A nanobody against PhnG

The target was the bacterial alpha-D-ribose 1-methylphosphonate 5-triphosphate synthase subunit PhnG.

Target sequence: MTETAVTEASERLSVLARMAPERISEEAEILLPALGDIEVLQSRSGLVMLPMRDTVTGTDFHLGEVLVSEAHIRLPGGTEGYGMVTGHDLERAMAMAVIDGALAAGVDVERLIRVIAEEAARQAEDDRDTLRAIEATRVDMETF

Starting nanobody, numbered sequentially along the chain: EVQLVESGGGLVQAGGSLRLSCVASGIDIRRFSMAWYRQPPGNERDWVATIILKIKMYADSVKGRFTVSRDNAKNTLYLQMNSLEPEDTATYYCWDGGRDIWGQGTLVTVSS

Structure prediction before any mutation:
Amino acid sequence: MTETAVTEASERLSVLARMAPERISEEAEILLPALGDIEVLQSRSGLVMLPMRDTVTGTDFHLGEVLVSEAHIRLPGGTEGYGMVTGHDLERAMAMAVIDGALAAGVDVERLIRVIAEEAARQAEDDRDTLRAIEATRVDMETF
Amino acid sequence: EVQLVESGGGLVQAGGSLRLSCVASGIDIRRFSMAWYRQPPGNERDWVATIILKIKMYADSVKGRFTVSRDNAKNTLYLQMNSLEPEDTATYYCWDGGRDIWGQGTLVTVSS
């Protein structure tokens, strides 16, 4: 239960981070009238340290600094939403926070879940197409 | 290239109103966070207001008196300033948060 809930939320964030910029902005803007007066608790970009672990050797290695953008909002009923994405993308982080808050507040949930699931399927198909192209290249090289 | 050009500054008496404009070229302002900052004489630049998507945020010192807005058809960011006080005297700058690009500023002077 706990791990599944965290994974599900993490999967939603990953999908939203890869959604077309104009599409995620439009989805967030559709929600705004229903959410009321949003209080922005945080909207910023900054460098964070990300520890890395070599999964082959199990050894921690070189830490990198990664630019992230994050947004944190509170809805009138006290429900909060949070968005975070790599890079300097304050609009996406805010759109993610709006969508997260809407889901938590029970606003437009069925439609949002369907939109996210359809996008996840699209991204998964794109990933498989990329993998097929890589494997086709590898097979050709090995045959020769 | 991206350019931001502010206008609308001037001399106004305390209690008065003024509307600043920031016309953008080479960028679609709808798709990026846009903000107003101000630099009082001899001081550091202070944040005034931000618009992201359709969400508007204000510094406590201007909340209720200033309104940020944008007109996407004209690619223009606005700052409506009401109930002006002498402490609002500053050069006001338009800022594009996506590219960290500043306008050249427009001076607002509020006399007592």
């Amino acid at each position: 239960m706990t791990e599944t809930a965290v994974t599900e939320a993490s999967e939603r964030l990953s999908v939203l981070a890869r959604m077309a910029p104009e599409r995620i902005s439009e989805e967030a803007e559709i929600l705004l009238p229903a959410l009321g007066d949003i209080e922005v608790l945080q909207s910023r970009s900054g460098l964070v340290m990300l520890p890395m672990r070599d999964t082959v050797t199990g050894t921690d290695f070189h830490l990198g600094e990664v630019l992230v953008s994050e947004a944190h909002i509170r809805l009138p009923g006290g429900t909060e939403g949070y968005g975070m994405v790599t890079g300097h993308d304050l609009e996406r982080a805010m759109a993610m926070a709006v969508i997260d808050g809407a889901l938590a507040a029970g606003v437009d949930v069925e439609r949002l879940i369907r939109v996210i699931a359809e996008e996840a399927a699209r991204q998964a198909e794109d990933d498989r197409d990329t993998l097929r192209a890589i494997e086709a290249t590898r097979v050709d090289m090995e045959t020769f | 290239e991206v350019q931001l050009v502010e206008s609308g500054g001037g001399l106004v008496q305390a209690g008065g109103s003024l509307r600043l404009s920031c016309v953008a070229s080479g960028i679609d302002i709808r798709r990026f966070s846009m903000a107003w900052y101000r630099q009082p004489p001899g001081n550091e630049r202070d944040w005034v207001a931000t618009i992201i998507l359709k969400i508007k945020m204000y510094a406590d010192s201007v909340k209720g008196r200033f309104t940020v807005s944008r007109d996407n058809a004209k690619n223009t960011l606005y700052l409506q300033m009401n109930s002006l006080e002498p402490e609002d005297t500053a050069t006001y700058y338009c800022w594009d948060g996506g590219r960290d690009i500043w306008g050249q500023g427009t001076l607002v002077t509020v006399s007592s």

All structures and binding effects here are computed predictions that experiments would have to confirm.

1. Gly97→Asp, in CDR3, was predicted to bind more tightly and became the parent sequence. Glycine had offered only a backbone hydrogen bond to His88, in a target loop. Aspartate kept it, added a second and packed against the target's His88 and Leu90, so the gain probably came from giving the histidine a short polar partner.

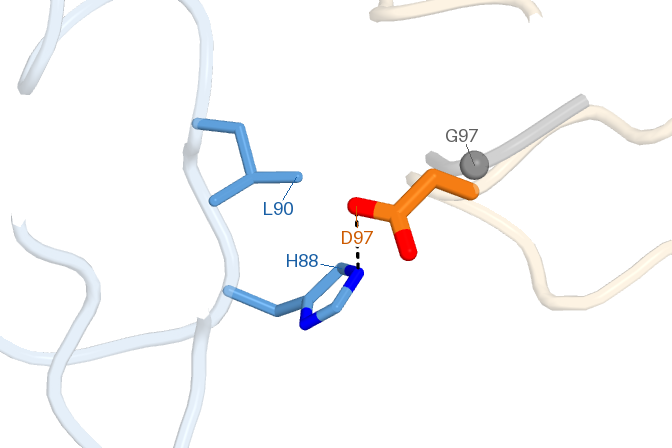
Gly97→Asp beside His88 and Leu90, with the old side chain gray, the new one orange and target residues blue. Dashes in these pictures mark polar contacts in a single prediction; the text counts only contacts that most of the models share.

2. Met57→Val/Gly98→Thr, in CDR2 and CDR3 respectively, scored about level with the parent sequence and was not kept. Valine, like methionine, rested on Val40 in a target strand. Threonine hydrogen-bonded to the target's Glu91, where glycine had only grazed His88, but the binder's Asp97 stopped packing on that histidine. These changes may have cancelled.

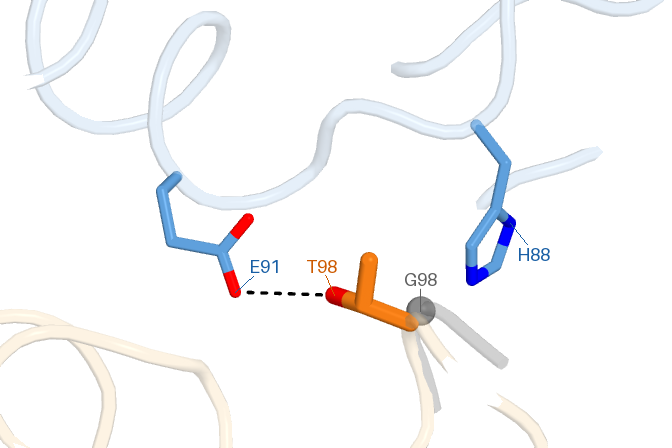
Gly98→Thr with target His88 and Glu91.

3. With Gly98→Lys, the nanobody was expected to be a stronger binder, and this became the parent sequence. Lysine only brushed the target's His88, Asp89 and Glu91, while the binder's Leu53 and Asp97 lost packing on Glu91 and His88, respectively. Direct contacts did not explain the gain, though a positive charge near two carboxylates plausibly helped.

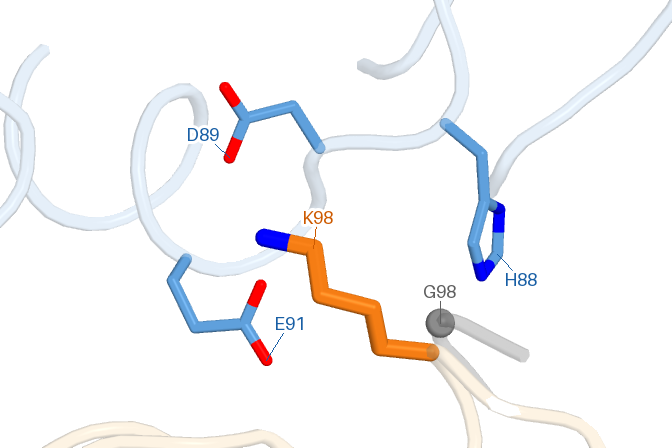
Gly98→Lys with target His88, Asp89 and Glu91.

4. Ile55→Met/Met57→Phe, both in CDR2, was far inferior by the score. Isoleucine had lain against the target's Leu32 and Met94, and methionine against Val40. The mutant could not be placed reliably on the target. This hydrophobic surface may be selective about shape, but neither substitution could be singled out.

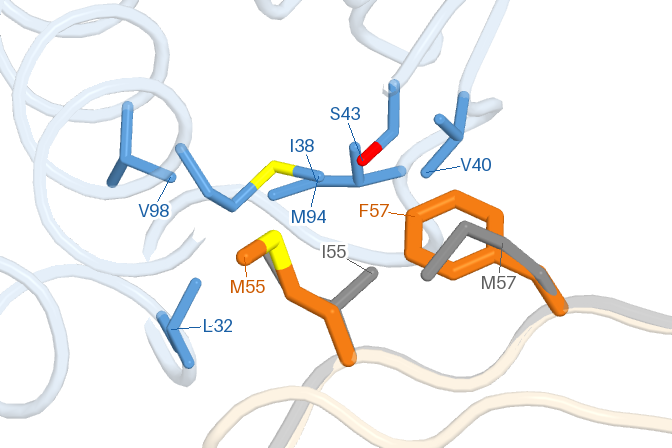
Ile55→Met/Met57→Phe laid onto the parent's pose, near target Leu32, Val40 and Met94.

5. Ser33→Ala, in CDR1, left predicted binding essentially unchanged and was not adopted. A backbone hydrogen bond to the target's Glu91 gave way to packing on its Leu90. The binder's Ile52 and Trp95 also reached Leu90, and Leu53 regained Glu91, apparently making up for the lost bond.

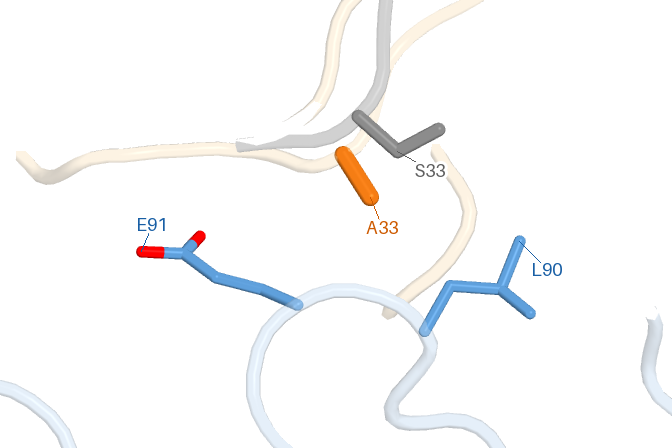
Ser33→Ala with target Leu90 and Glu91.

6. The Met57→Leu mutant was predicted to bind more weakly. Leucine still packed on the target's Val40, and the binder's Ile52 and Leu53 even gained contacts with Leu90 and Glu91, so the contacts gave no clear reason for the decline.

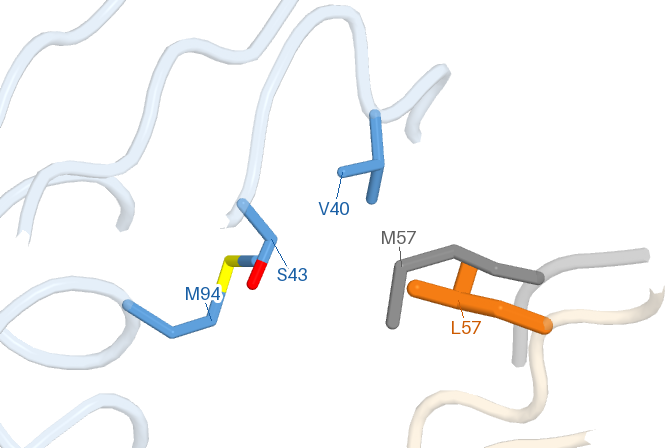
Met57→Leu with target Val40, Ser43 and Met94.

7. Lys54→Tyr, in CDR2, gave what was expected to be a weaker binder. Lysine had packed against Glu29 on a target helix, and tyrosine touched both Glu29 and Leu32. The extra contact probably did not repay the loss of a positive charge beside the glutamate.

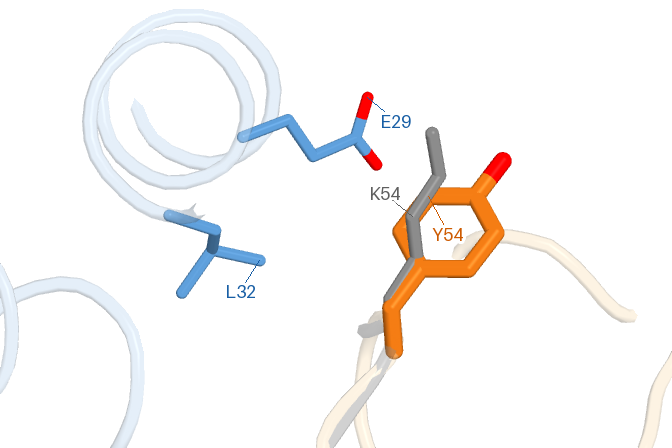
Lys54→Tyr with target Glu29 and Leu32.

8. Lys54→Ile was inferior by the score. The side chain left the target's Glu29 for Leu32, and the binder's Ile55 picked up target Ile38, but Ser33 lost its backbone bond to Glu91. Two neutral replacements had now fared worse, suggesting that the charge at position 54 mattered.

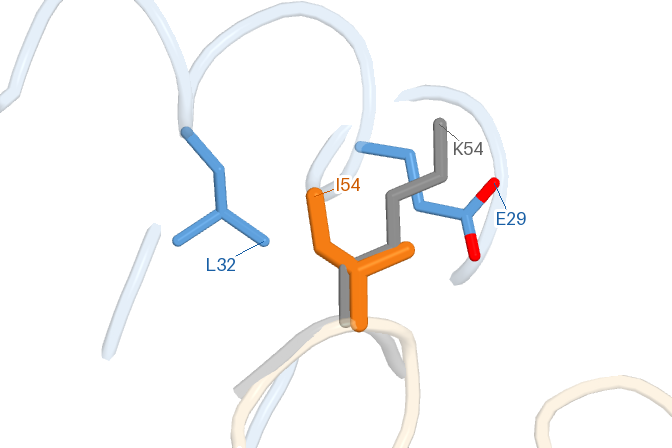
Lys54→Ile with target Glu29 and Leu32.

9. For Phe32→Glu/Asp97→Thr, in CDR1 and CDR3, the prediction was weaker binding. Phenylalanine had been at the edge of the target's Glu91, and glutamate put a like charge beside it. Threonine kept only the backbone bond of the two that aspartate had made to target His88. Either change could have been responsible.

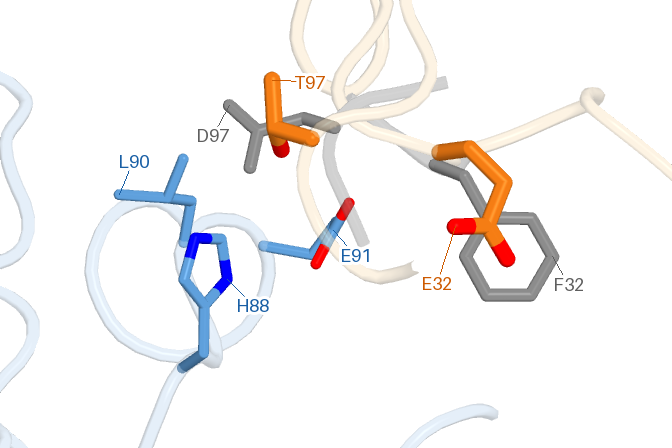
Phe32→Glu/Asp97→Thr with target His88, Leu90 and Glu91.

10. Leu53→Tyr/Lys54→Arg, both in CDR2, was superior by the score and became the parent sequence. Leucine had packed on Ser25, Glu29, Met94 and Ala95, across two helical stretches of the target. Tyrosine gave up Ala95 but added Ala28, Leu32 and Glu91, and hydrogen-bonded to Ser25 and the Glu91 backbone. Arginine kept the positive charge while packing on target Leu32 instead of Glu29. The binder's Arg31 and Ile52 also gained contacts, with Ser25 and Leu90. A ring tipped with a hydroxyl seemed to suit this partly polar surface, but the credit belonged to the pair.

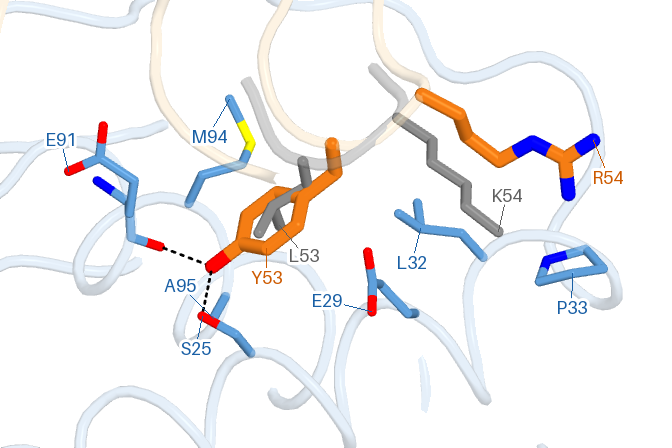
Leu53→Tyr/Lys54→Arg among target Ser25, Glu29, Leu32, Glu91 and Met94.

11. Lys98→Asn was expected to make a weaker binder. In the current parent sequence, lysine formed salt bridges with the target's Asp89 and Glu91, whereas asparagine managed just a hydrogen bond to Glu91. The binder's Arg31 also lost its salt bridge and packing with Glu29, and Ile52 lost Leu90. As with threonine earlier, a neutral hydrogen bond seemed unable to supply the benefit of a charge.

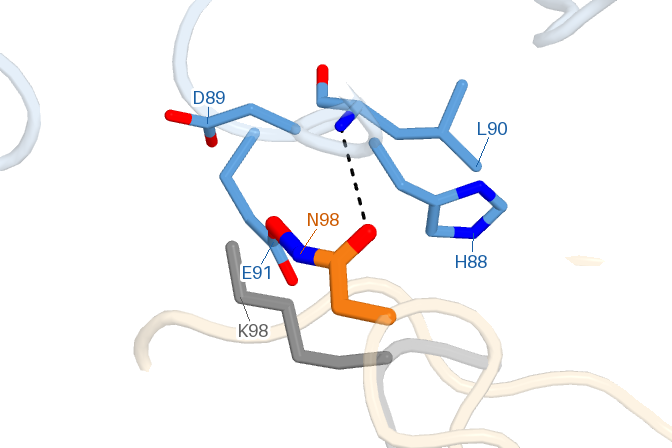
Lys98→Asn with target His88, Asp89, Leu90 and Glu91.

12. Shortening a CDR2 side chain with Ile52→Val was predicted to weaken binding. Isoleucine had packed on the target's Leu90, Glu91 and Met94. Valine, one carbon smaller, held only the last two and presumably buried less hydrophobic surface.

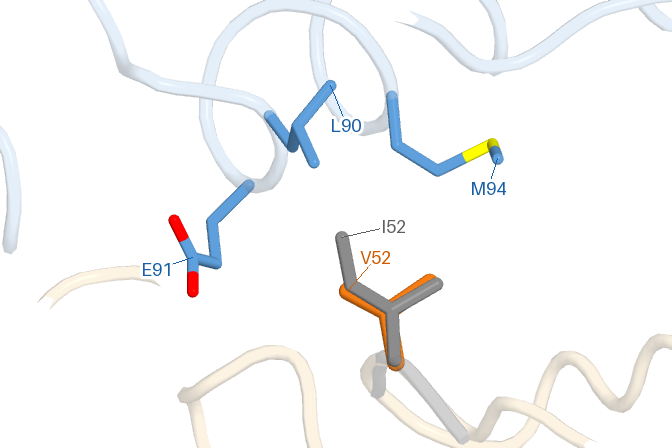
Ile52→Val with target Leu90, Glu91 and Met94.

13. The Tyr53→Gln mutant was predicted to bind much more weakly. Glutamine kept the hydrogen bond and packing with the target's Ser25 but lost all the ring's other contacts. The binder's Met57 gained target Ser43, while Arg31 lost packing on Glu29 and Lys98 its salt bridge to Glu91. Position 53 appeared to need hydrophobic bulk more than a polar tip.

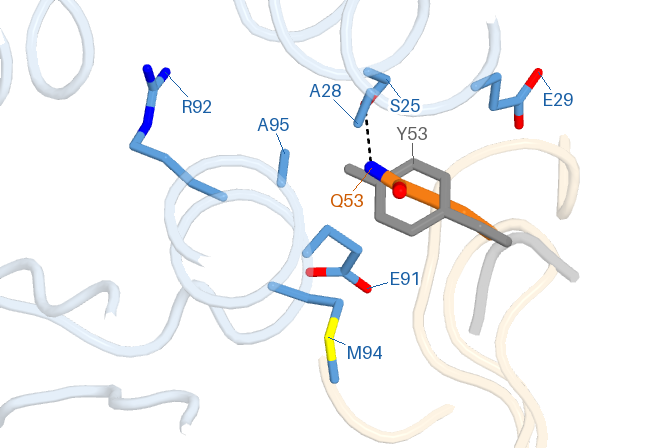
Tyr53→Gln with target Ser25, Ala28, Glu29, Glu91 and Met94.

14. Phe32→Arg/Tyr53→Leu was roughly equal by the score, so the parent sequence stayed. Arginine scarcely reached the target's Glu91, on which phenylalanine now packed. Leucine resumed its contacts with target Ser25, Glu29, Met94 and Ala95, and the binder's Arg54 shifted from Leu32 to Glu29. Tyrosine's hydrogen bonds were thus dispensable in this combination, although the added positive charge may have masked a cost.

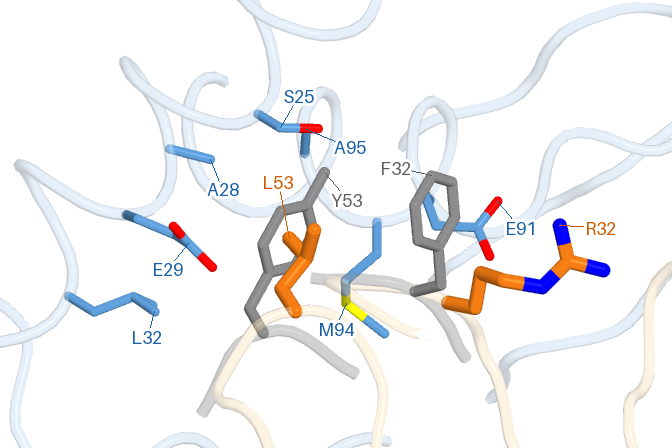
Phe32→Arg/Tyr53→Leu with target Ser25, Glu29, Glu91, Met94 and Ala95.

15. Asp97→Gln proved inferior by the score. Glutamine packed on the target's His88 and Leu90 but retained only the backbone hydrogen bond to the histidine. The binder's Ser33 gained packing on target Glu91, while Phe32 lost its packing and Lys98 its salt bridge there. Like threonine, glutamine lacked aspartate's second bond, which probably mattered more than packing.

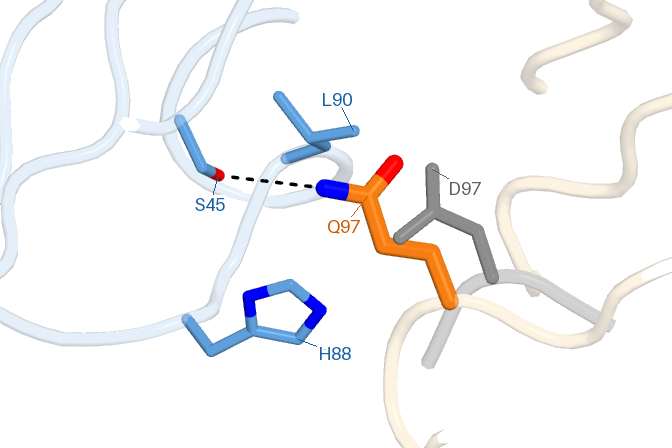
Asp97→Gln with target Ser45, His88 and Leu90.

16. Tyr53→Arg/Ile55→Leu was expected to be a far weaker binder. No dependable binding mode emerged, so there were no new contacts to compare. Both original side chains had packed on the target's Leu32 and Met94. Putting a charge on that hydrophobic patch or altering the branching at position 55 could each have disrupted the fit.

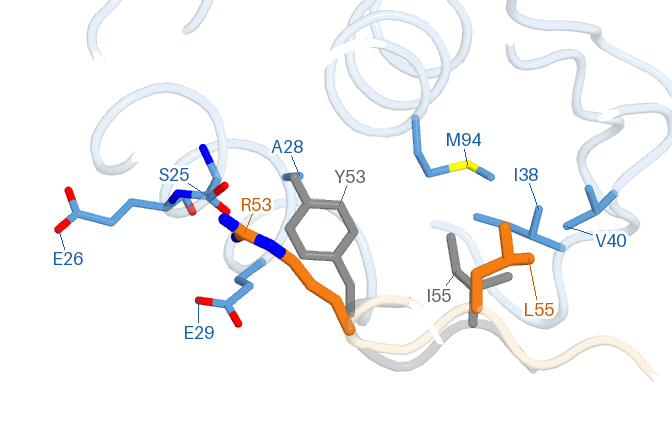
Tyr53→Arg/Ile55→Leu laid onto the parent's pose, near target Ser25, Glu29, Val40 and Met94.

17. Predicted binding fell sharply with Ile55→Ser. This substitution alone left the orientation on the target uncertain. A small polar side chain could hardly cover the target's Leu32 and Met94 as isoleucine had, which suggested that this contact anchored CDR2.

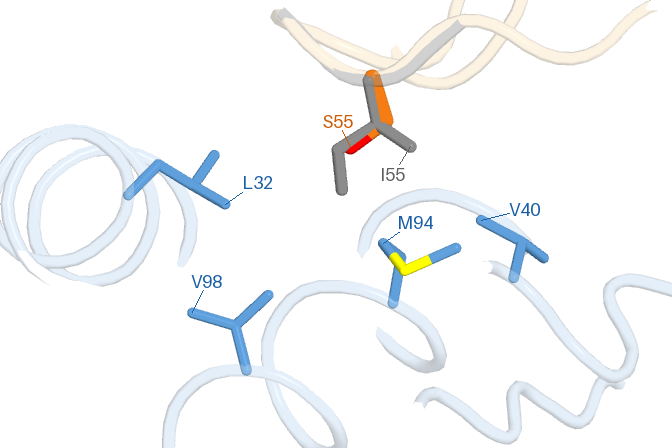
Ile55→Ser laid onto the parent's pose, near target Leu32, Val40, Met94 and Val98.

18. Ile52→Leu was predicted to bind about as tightly as the parent sequence and was not retained. Like valine, leucine kept the target's Glu91 and Met94 and lost Leu90. Here, however, the binder's Arg31 reached Glu26, Arg54 reached Pro33, and Lys98 hydrogen-bonded to the His88 backbone. Those gains, or the preserved side-chain volume, may explain why leucine fared better than valine.

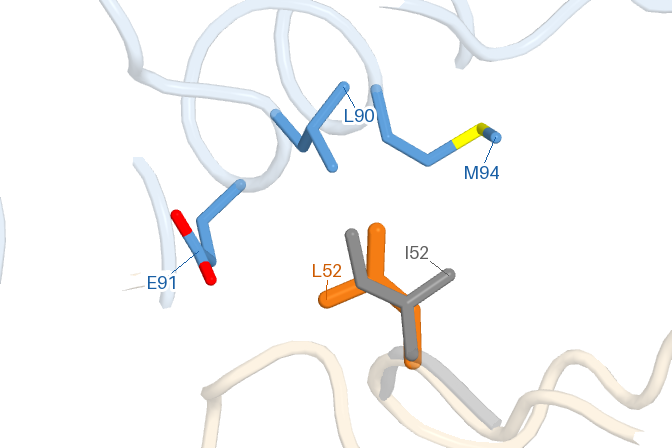
Ile52→Leu with target Leu90, Glu91 and Met94.

The best design was mutant 10, carrying Leu53→Tyr/Lys54→Arg/Gly97→Asp/Gly98→Lys. It was predicted to bind far more tightly than the starting nanobody, and its interface was modelled with confidence.

Final sequence: EVQLVESGGGLVQAGGSLRLSCVASGIDIRRFSMAWYRQPPGNERDWVATIIYRIKMYADSVKGRFTVSRDNAKNTLYLQMNSLEPEDTATYYCWDDKRDIWGQGTLVTVSS

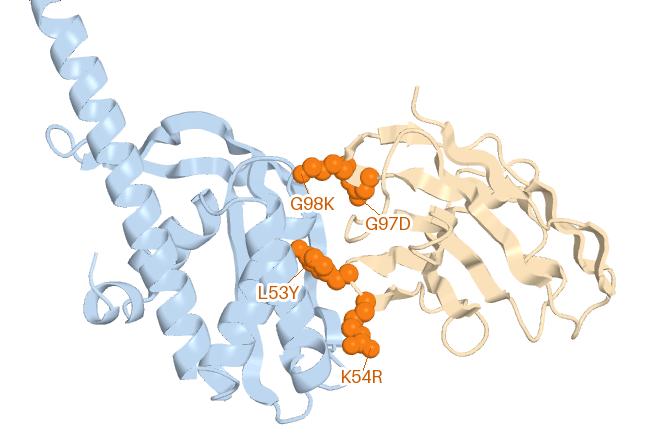
The final complex, with the target pale blue, the binder pale orange and the side chains that differ from the start as orange spheres.

The predictions favored a hydrophobic CDR2 laid over the target's Leu32, Val40, Leu90 and Met94. That meant isoleucine at binder position 55, isoleucine or leucine at 52, and methionine at 57, where valine was tolerated in a double mutant. Position 53 called for a bulky, largely nonpolar side chain spanning the helices: tyrosine, or leucine in the combination with Arg32.

Around that core, the predictions favored positive charges facing the acidic target surface. The binder's Arg31 paired with Glu29 and Lys98 with Asp89 and Glu91, with lysine or arginine preferred at 54. Asp97 supplied the short polar partner for target His88, while the binder's Phe32 and Ser33 lay against Glu91.

The single substitutions most strongly disfavored were serine at 55 and glutamine at 53, and every mutant that replaced Ile55 lost a reliable pose. The predictions also argued against neutral residues at 54 and 98, valine at 52, leucine at 57 and glutamine at 97. An acidic side chain beside the target's Glu91 looked unfavorable too, though it was tested only as part of a pair.